User: The target is N-acetylglutamate synthase: MSTAVPNIYNNKTFRPASNSDNGEVDDTTRFHYHQDGSIVWAEYSGGSIAKGSLIATVKEDGSLDMRYHHVNTQGELMTGRCQSIPETLKDGRLRLKETWQWTSGDESSGESVLEEVRE
The starting antibody Fv is: VH: QVQLVQSGAEVKKPGASVKVSCKASGYTSTSLIINWVRQATGQGLEWMGWMDLHLGLTGYAQKFQGRVTMTRNTSISTAYMELSSLRSEDTAVYYCARLLIIGPPYSDQDLPVWGQGTTVTVSS VL: QSVLTQPPSVSAAPGQKVTISCSGSSSLPDWGIVYWYQQLPGTAPKLLIYSNNKRPSGIPDRFSGSKSGTSATLGITGLQTGDEADYYCGTNDFSGTTSVVFGGGTKLTVL

The two are predicted to dock like this:
Amino acid sequence: MSTAVPNIYNNKTFRPASNSDNGEVDDTTRFHYHQDGSIVWAEYSGGSIAKGSLIATVKEDGSLDMRYHHVNTQGELMTGRCQSIPETLKDGRLRLKETWQWTSGDESSGESVLEEVRE
Amino acid sequence: QVQLVQSGAEVKKPGASVKVSCKASGYTSTSLIINWVRQATGQGLEWMGWMDLHLGLTGYAQKFQGRVTMTRNTSISTAYMELSSLRSEDTAVYYCARLLIIGPPYSDQDLPVWGQGTTVTVSS
Amino acid sequence: QSVLTQPPSVSAAPGQKVTISCSGSSSLPDWGIVYWYQQLPGTAPKLLIYSNNKRPSGIPDRFSGSKSGTSATLGITGLQTGDEADYYCGTNDFSGTTSVVFGGGTKLTVL
Repeated sequence: MSTAVPNIYNNKTFRPASNSDNGEVDDTTRFHYHQDGSIVWAEYSGGSIAKGSLIATVKEDGSLDMRYHHVNTQGELMTGRCQSIPETLKDGRLRLKETWQWTSGDESSGESVLEEVRE
Repeated sequence: QVQLVQSGAEVKKPGASVKVSCKASGYTSTSLIINWVRQATGQGLEWMGWMDLHLGLTGYAQKFQGRVTMTRNTSISTAYMELSSLRSEDTAVYYCARLLIIGPPYSDQDLPVWGQGTTVTVSS
Repeated sequence: QSVLTQPPSVSAAPGQKVTISCSGSSSLPDWGIVYWYQQLPGTAPKLLIYSNNKRPSGIPDRFSGSKSGTSATLGITGLQTGDEADYYCGTNDFSGTTSVVFGGGTKLTVL
């Protein structure tokens, strides 16, 4: 019998709380997450991103092994990989701590923090 | 300010279990992930695992799989680490800590905070 | 096997410079992030460097970090006797359960 993964991502919206200088998100960027079993996906846009998409698998500890791609506002196609670790804030919102690497362009790496937004 | 306060020293016989508590206080809207790290006298830091106090998600070091259990009581902001089947090699100071796992600190409240340590002595 | 390798000890005179290396095989990939901790005798560790090369508030700029490929370096200039401590590098390993990996530690003696 397979071990269940946590279902903590579905229908959540995240905003960037921080990102490395070589990233393309800013405080206007929004990520709309979905989850079906061990699969997470999201659409995102804002900042230097015209339209983006990511897909990930969820591990038993809740962390994500992610691939992302987007078209930036300069019209360039950007791709990357990301490892994302969830943390729970005291008020129950998720914070996602991430280390990522571009797989396009200069292939540089960076870090980011996303934080759950509630209306 | 943020503090992690651990339970007192323990003396155990081989084959017993020990449960160390770690009470968090003085924090507001910060991460609630607690790591456990031990250090035998004159030795290096050995990571044992982490637990998210709110969600109960865990990650255990492979060396301790099957012997370590991390639990919590969210109503009193307390994390617990239980190590079973103790042997003399488990004699160490056990720390709970909020560590940076990845990424920069979100705020000054995200800087690493270590408990004072709990000495566990396993003797026959 | 998630291992970070540090020299067991280094030494130098007050006012001098020292470097402490940290290298990993699979544990510290090109995109990996390194932390450095200082542990003074009888105390819990204290963060010196995060995100490879950044200092928390309150850490003097004579402490520096760098990372190139699978290797990282902690630099300490203007050595003081109070710098005599154990120094640990650390990183995250994502190959299974997300985990923390520490190096074996380096004992700095200031002579």

Reply: All structures and binding effects here are computed predictions, not measurements.

User: I'll number each chain sequentially, with H: for heavy, L: for light and no prefix for the target. With H:W50Y/H:Y106K, would the binder hold the target more firmly?

Reply: No, it is predicted to hold far less firmly. In the starting design, H:W50 rests against D61, and H:Y106 against A17, R95 and E115. The mutant has no reliable placement on the target. Lysine might be repelled by R95, but either substitution could be responsible.

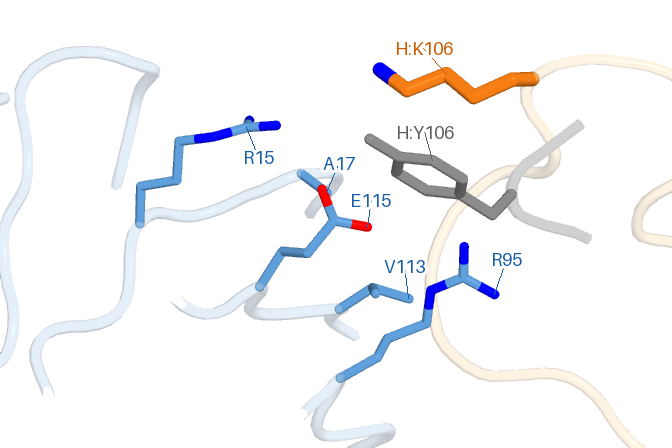
H:Y106K overlaid on the earlier pose near A17, R95 and E115, with the old side chain gray, the new one orange and target residues blue. Dashes in these pictures mark polar contacts in a single prediction; some don't hold up in repeat predictions, and the text doesn't count them.

User: If the binder carried H:Y27D/L:F94R, would binding get stronger?

Reply: No, it is expected to weaken sharply. H:Y27 lies against K90 and hydrogen-bonds to it through its backbone. L:F94 covers Q83, I85 and T99, with a backbone hydrogen bond to K59. Trading both rings for charges plausibly costs packing, though the mutant's contacts are too uncertain to describe.

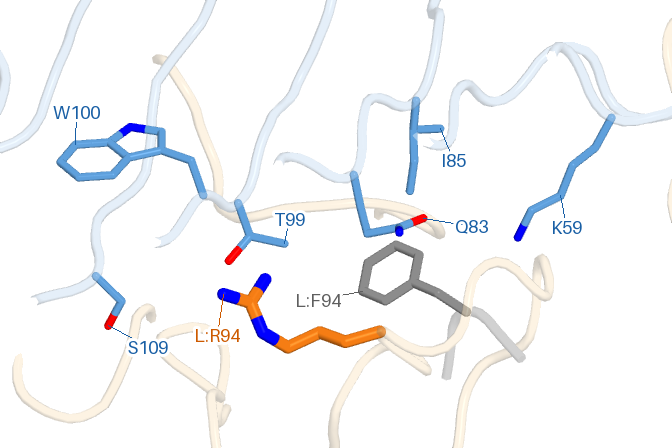
L:F94R overlaid on the earlier pose, with K59, Q83, I85 and T99.

User: Does the L:F94S mutant bind more tightly than the running best?

Reply: No, computed binding is much weaker, and no dependable bound arrangement emerges. This single substitution shows that L:F94 matters. Serine is probably too small and polar to replace a ring spanning Q83, I85 and T99.

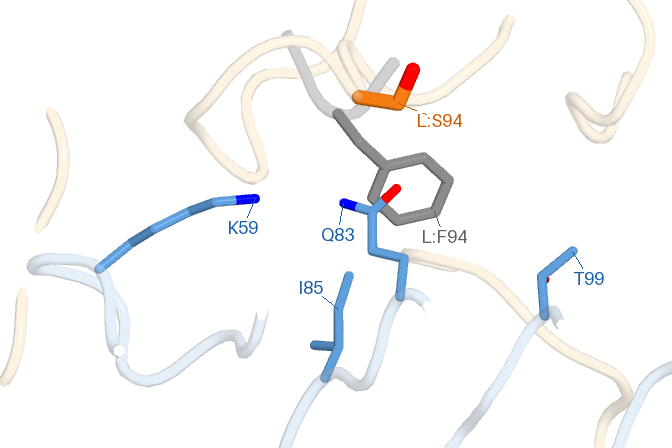
L:F94S beside K59, Q83, I85 and T99.

User: Would L:S51N/L:T98R outcompete the running best for the target?

Reply: No, it is predicted to lose by a wide margin. L:S51 hydrogen-bonds to E111, while L:T98 touches I85 and hydrogen-bonds to S63 and, through its backbone, D61. Arginine may be too long for that spot, but the mutant's placement is unresolved and the two effects cannot be separated.

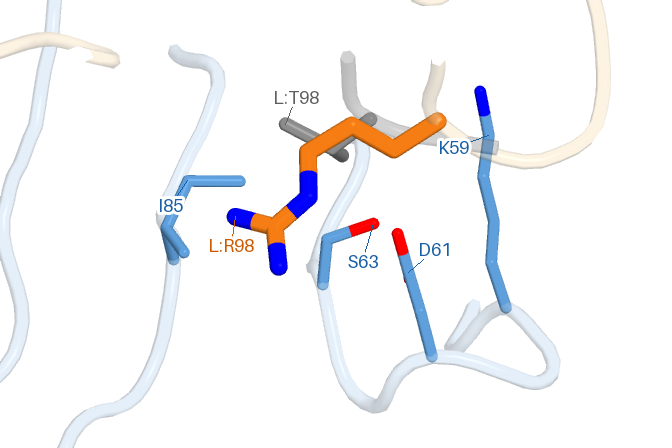
L:T98R beside D61, S63 and I85.

User: Is binding preserved in the H:G103Y mutant?

Reply: No, modelled binding is reduced. The backbone of H:G103 hydrogen-bonds to E111, whereas tyrosine loses that bond and leans on V113. Glycine may permit a shape in the third heavy-chain loop that is worth more than the added packing.

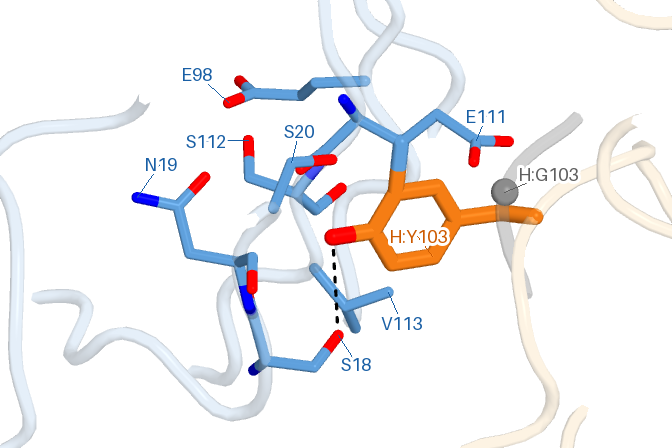
H:G103Y beside E111, S112 and V113.

User: I'm worried H:T30S/H:Y106D might wreck binding. Should I be?

Reply: No, predicted binding stays about the same, so the starting design remains the running best. Both threonine and serine at H:30 only graze the target around T88 and L89. Aspartate at H:106 exchanges the ring's packing for a salt bridge with R95, but sits near the negative E115. These gains and costs may cancel.

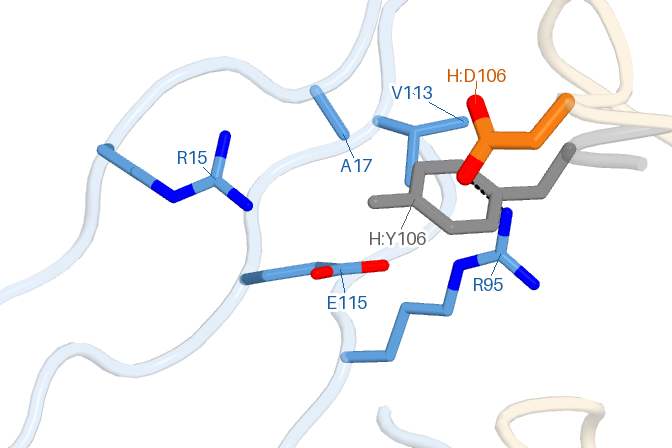
H:Y106D beside A17, R95 and E115.

User: With H:I102V/L:F94N, would the binder hold on more firmly?

Reply: No, its computed hold is far weaker, with no trustworthy picture of the complex. H:I102 normally contacts I85, K97, E98 and T99, adjoining the patch under L:F94. Losing that ring could suffice, judging from L:F94S, so this says little about valine.

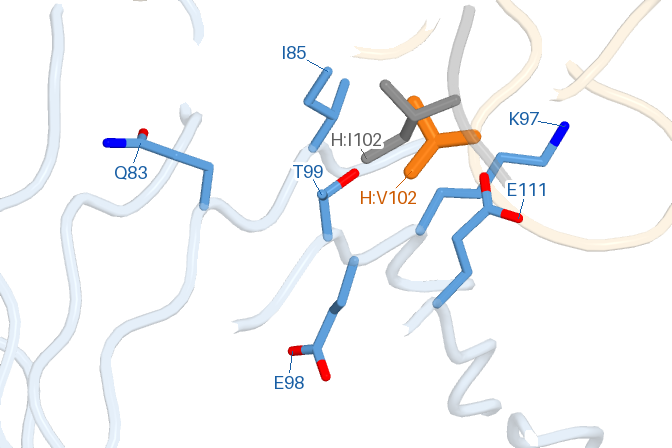
H:I102V beside I85, K97, E98 and T99.

User: Would binding get stronger if the binder carried H:L57D?

Reply: No, it is predicted to weaken greatly. H:L57 makes a nonpolar contact with P6. Aspartate suits proline's ring poorly and may be repelled by nearby E60 and D61. That is an inference from the starting structure, since the mutant cannot be placed with confidence.

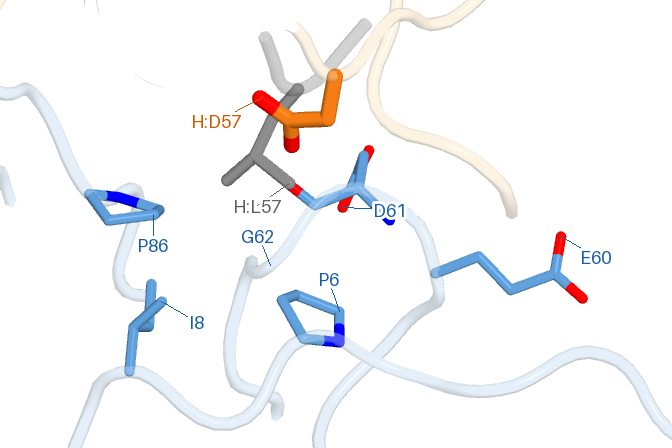
H:L57D overlaid on the earlier pose, with P6, E60 and D61.

User: Does H:I102W bind more tightly than the running best?

Reply: No, modelled binding is weaker. Tryptophan keeps I85 and T99 and reaches Q83, but leaves K97 and E98. The hydrogen bonds from H:S31 to E87 and H:G103 to E111 disappear, as does the contact between L:F94 and T99. The bulky ring seems to disturb the surrounding fit.

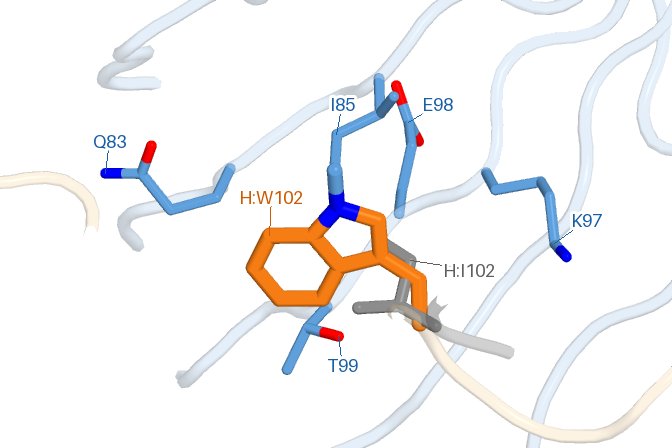
H:I102W beside Q83, I85 and T99.

User: Would H:I102G outcompete the running best?

Reply: Yes, it is predicted to, and it becomes the running best. Isoleucine's packing is gone, but the glycine backbone hydrogen-bonds to T99. H:P104 gains a backbone hydrogen bond to K97, while H:G103 loses its bond to E111. Removing the side chain probably lets the loop's main chain settle against this target strand.

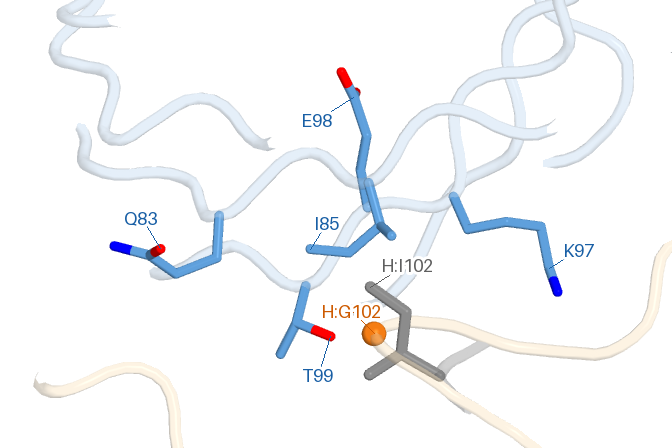
H:I102G beside I85, K97, E98 and T99.

User: With H:I102G carried forward, is binding preserved on adding L:F94S?

Reply: No, predicted binding is reduced. Serine retains the backbone bond to K59 and the contact with Q83, but no longer reaches I85. H:G102 also loses a hydrogen bond to T99, and H:P104 its contact with S112. The phenylalanine may both cover I85 and support the neighboring heavy-chain loop.

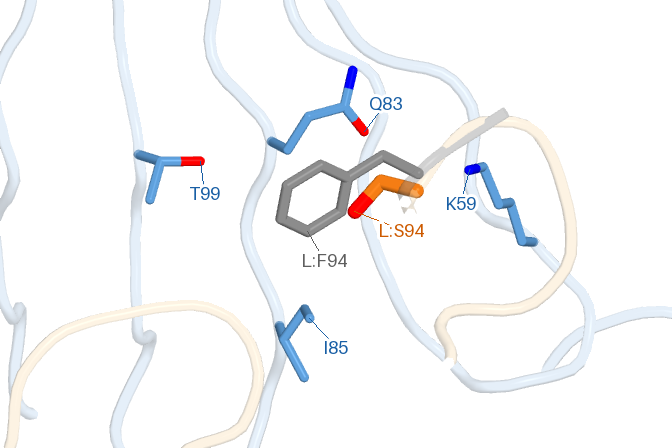
L:F94S with K59, Q83, I85 and T99.

User: Should I worry that H:Y106V might wreck binding?

Reply: No, it is expected to enhance binding, and it joins H:I102G in the running best. Valine touches A17, R95 and V113, just as tyrosine does in this background. H:I101 gains contact with I85, while H:P104 loses its bond to K97. A compact side chain may let the loop sit more comfortably, though the contacts do not clearly explain the gain.

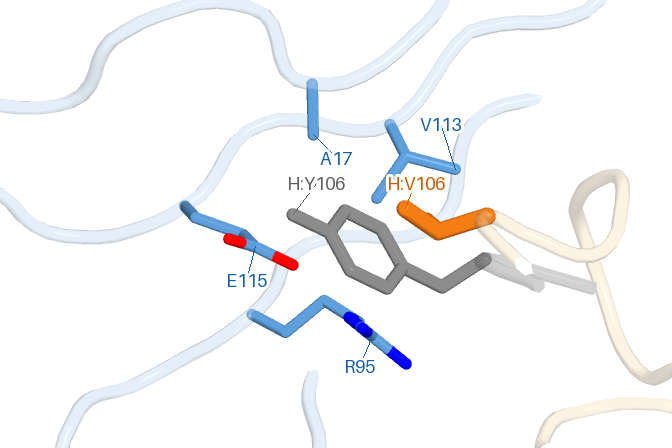
H:Y106V beside A17, R95 and V113.

User: Would H:D52P/H:G102D give the binder a firmer hold?

Reply: No, the predicted hold is far looser, and the bound geometry is uncertain. In the running best, H:D52 hydrogen-bonds to the backbone of T88, and H:G102 pairs backbone to backbone with E98 and T99. Proline lacks a polar side chain, and aspartate at H:102 may crowd the strand. Either could account for the drop.

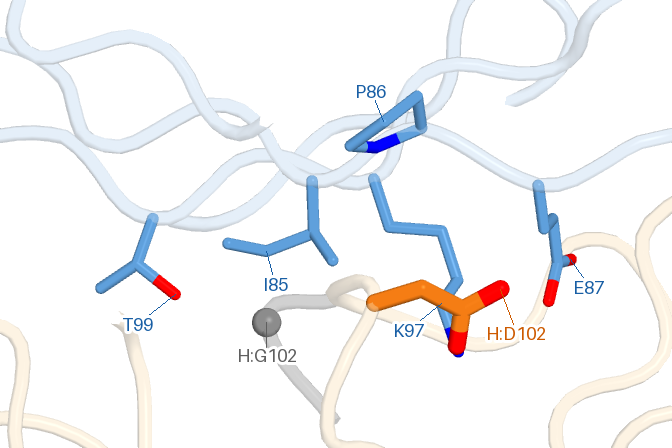
H:G102D overlaid on the earlier pose, with I85, K97 and T99.

User: If the binder carried H:I33Q/H:H54G, would binding strengthen?

Reply: Yes, computed binding gets stronger, and both substitutions enter the running best. H:I33 rests on E87 and H:H54 on T88, whereas their replacements only brush the target. Meanwhile, H:T30 gains a backbone-to-backbone bond with K90, and H:L32 settles against T88 and L89. The hydrogen bonds from H:Y27 to K90 and L:T98 to S63 are lost. The first heavy-chain loop may seat better, but neither substitution can be credited alone.

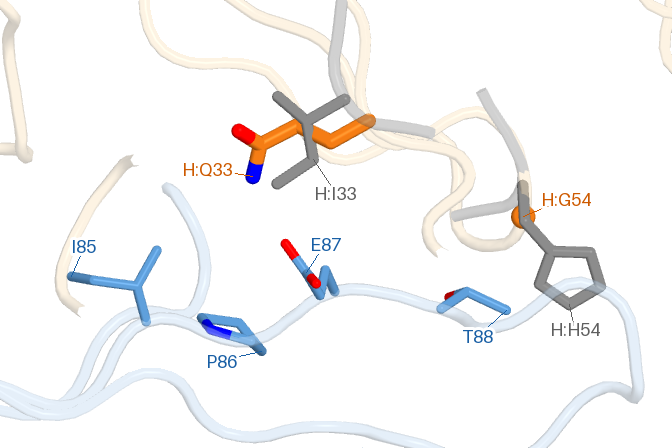
H:I33Q/H:H54G beside I85, P86, E87 and T88.

User: Does H:L57N/H:G102S bind more tightly than the running best?

Reply: No, predicted binding is weaker. Asparagine stays against D61 and hydrogen-bonds to its backbone, but gives up P6. Serine bonds to K97 and T99 in place of glycine's backbone pairing with E98 and T99. H:G103 and L:T98 regain their bonds to E111 and S63, while H:I101 loses contact with I85 and H:P104 with V113. The new polar contacts apparently do not repay the lost packing and pairing, though each substitution's share is unknown.

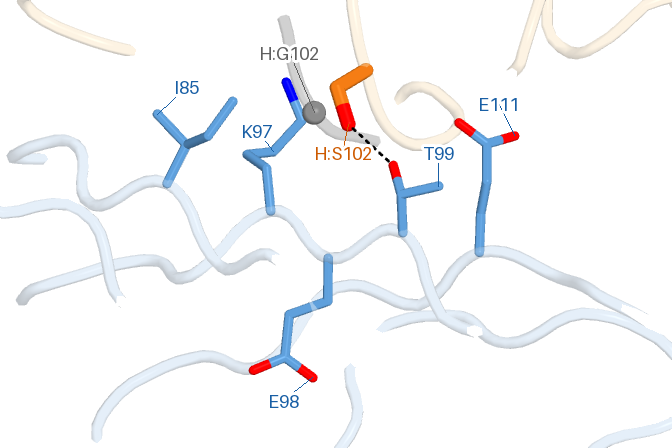
H:G102S beside K97, E98 and T99.

User: Which design ranks highest overall, and what does this target want from a binder?

Reply: The design carrying H:I33Q/H:H54G/H:I102G/H:Y106V is predicted to bind far better than the start, with a confidently modelled interface. Its sequence is: VH: QVQLVQSGAEVKKPGASVKVSCKASGYTSTSLQINWVRQATGQGLEWMGWMDLGLGLTGYAQKFQGRVTMTRNTSISTAYMELSSLRSEDTAVYYCARLLIGGPPVSDQDLPVWGQGTTVTVSS VL: QSVLTQPPSVSAAPGQKVTISCSGSSSLPDWGIVYWYQQLPGTAPKLLIYSNNKRPSGIPDRFSGSKSGTSATLGITGLQTGDEADYYCGTNDFSGTTSVVFGGGTKLTVL

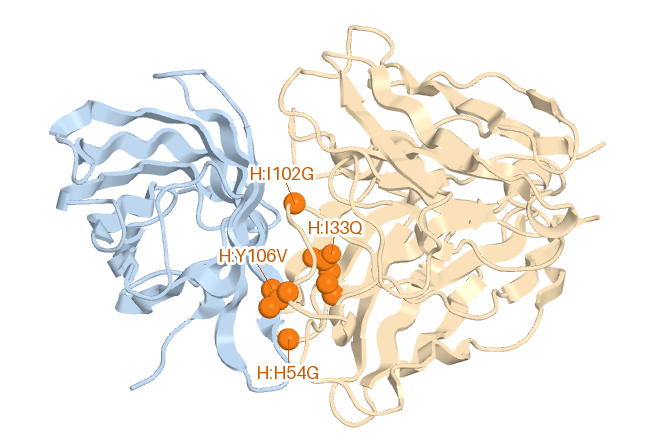
The whole final complex, with the target pale blue, the binder pale orange and side chains that differ from the start as orange spheres.

The predictions favor loops that bring their backbones close to the target. Glycine at H:102 pairs with E98 and T99, while H:L32 and H:T30 pair with T88 and K90. Glycine is also preferred to tyrosine at H:103. Glutamine at H:33 and glycine at H:54 are favored as a pair.

Around these backbone bonds, the predictions favor nonpolar side chains: phenylalanine at L:94 over Q83, I85 and T99, leucine at H:57 against P6, and a compact valine at H:106 against A17, R95 and V113. H:W50, H:D52, L:S51 and L:T98 are reasonable to keep, although they are changed only in double mutants. The packing of L:W31 and the salt bridge from H:D110 to R95 persist but are untested.

The predictions argue against large rings at H:102 or H:103, aspartate at H:57, and a small polar residue at L:94.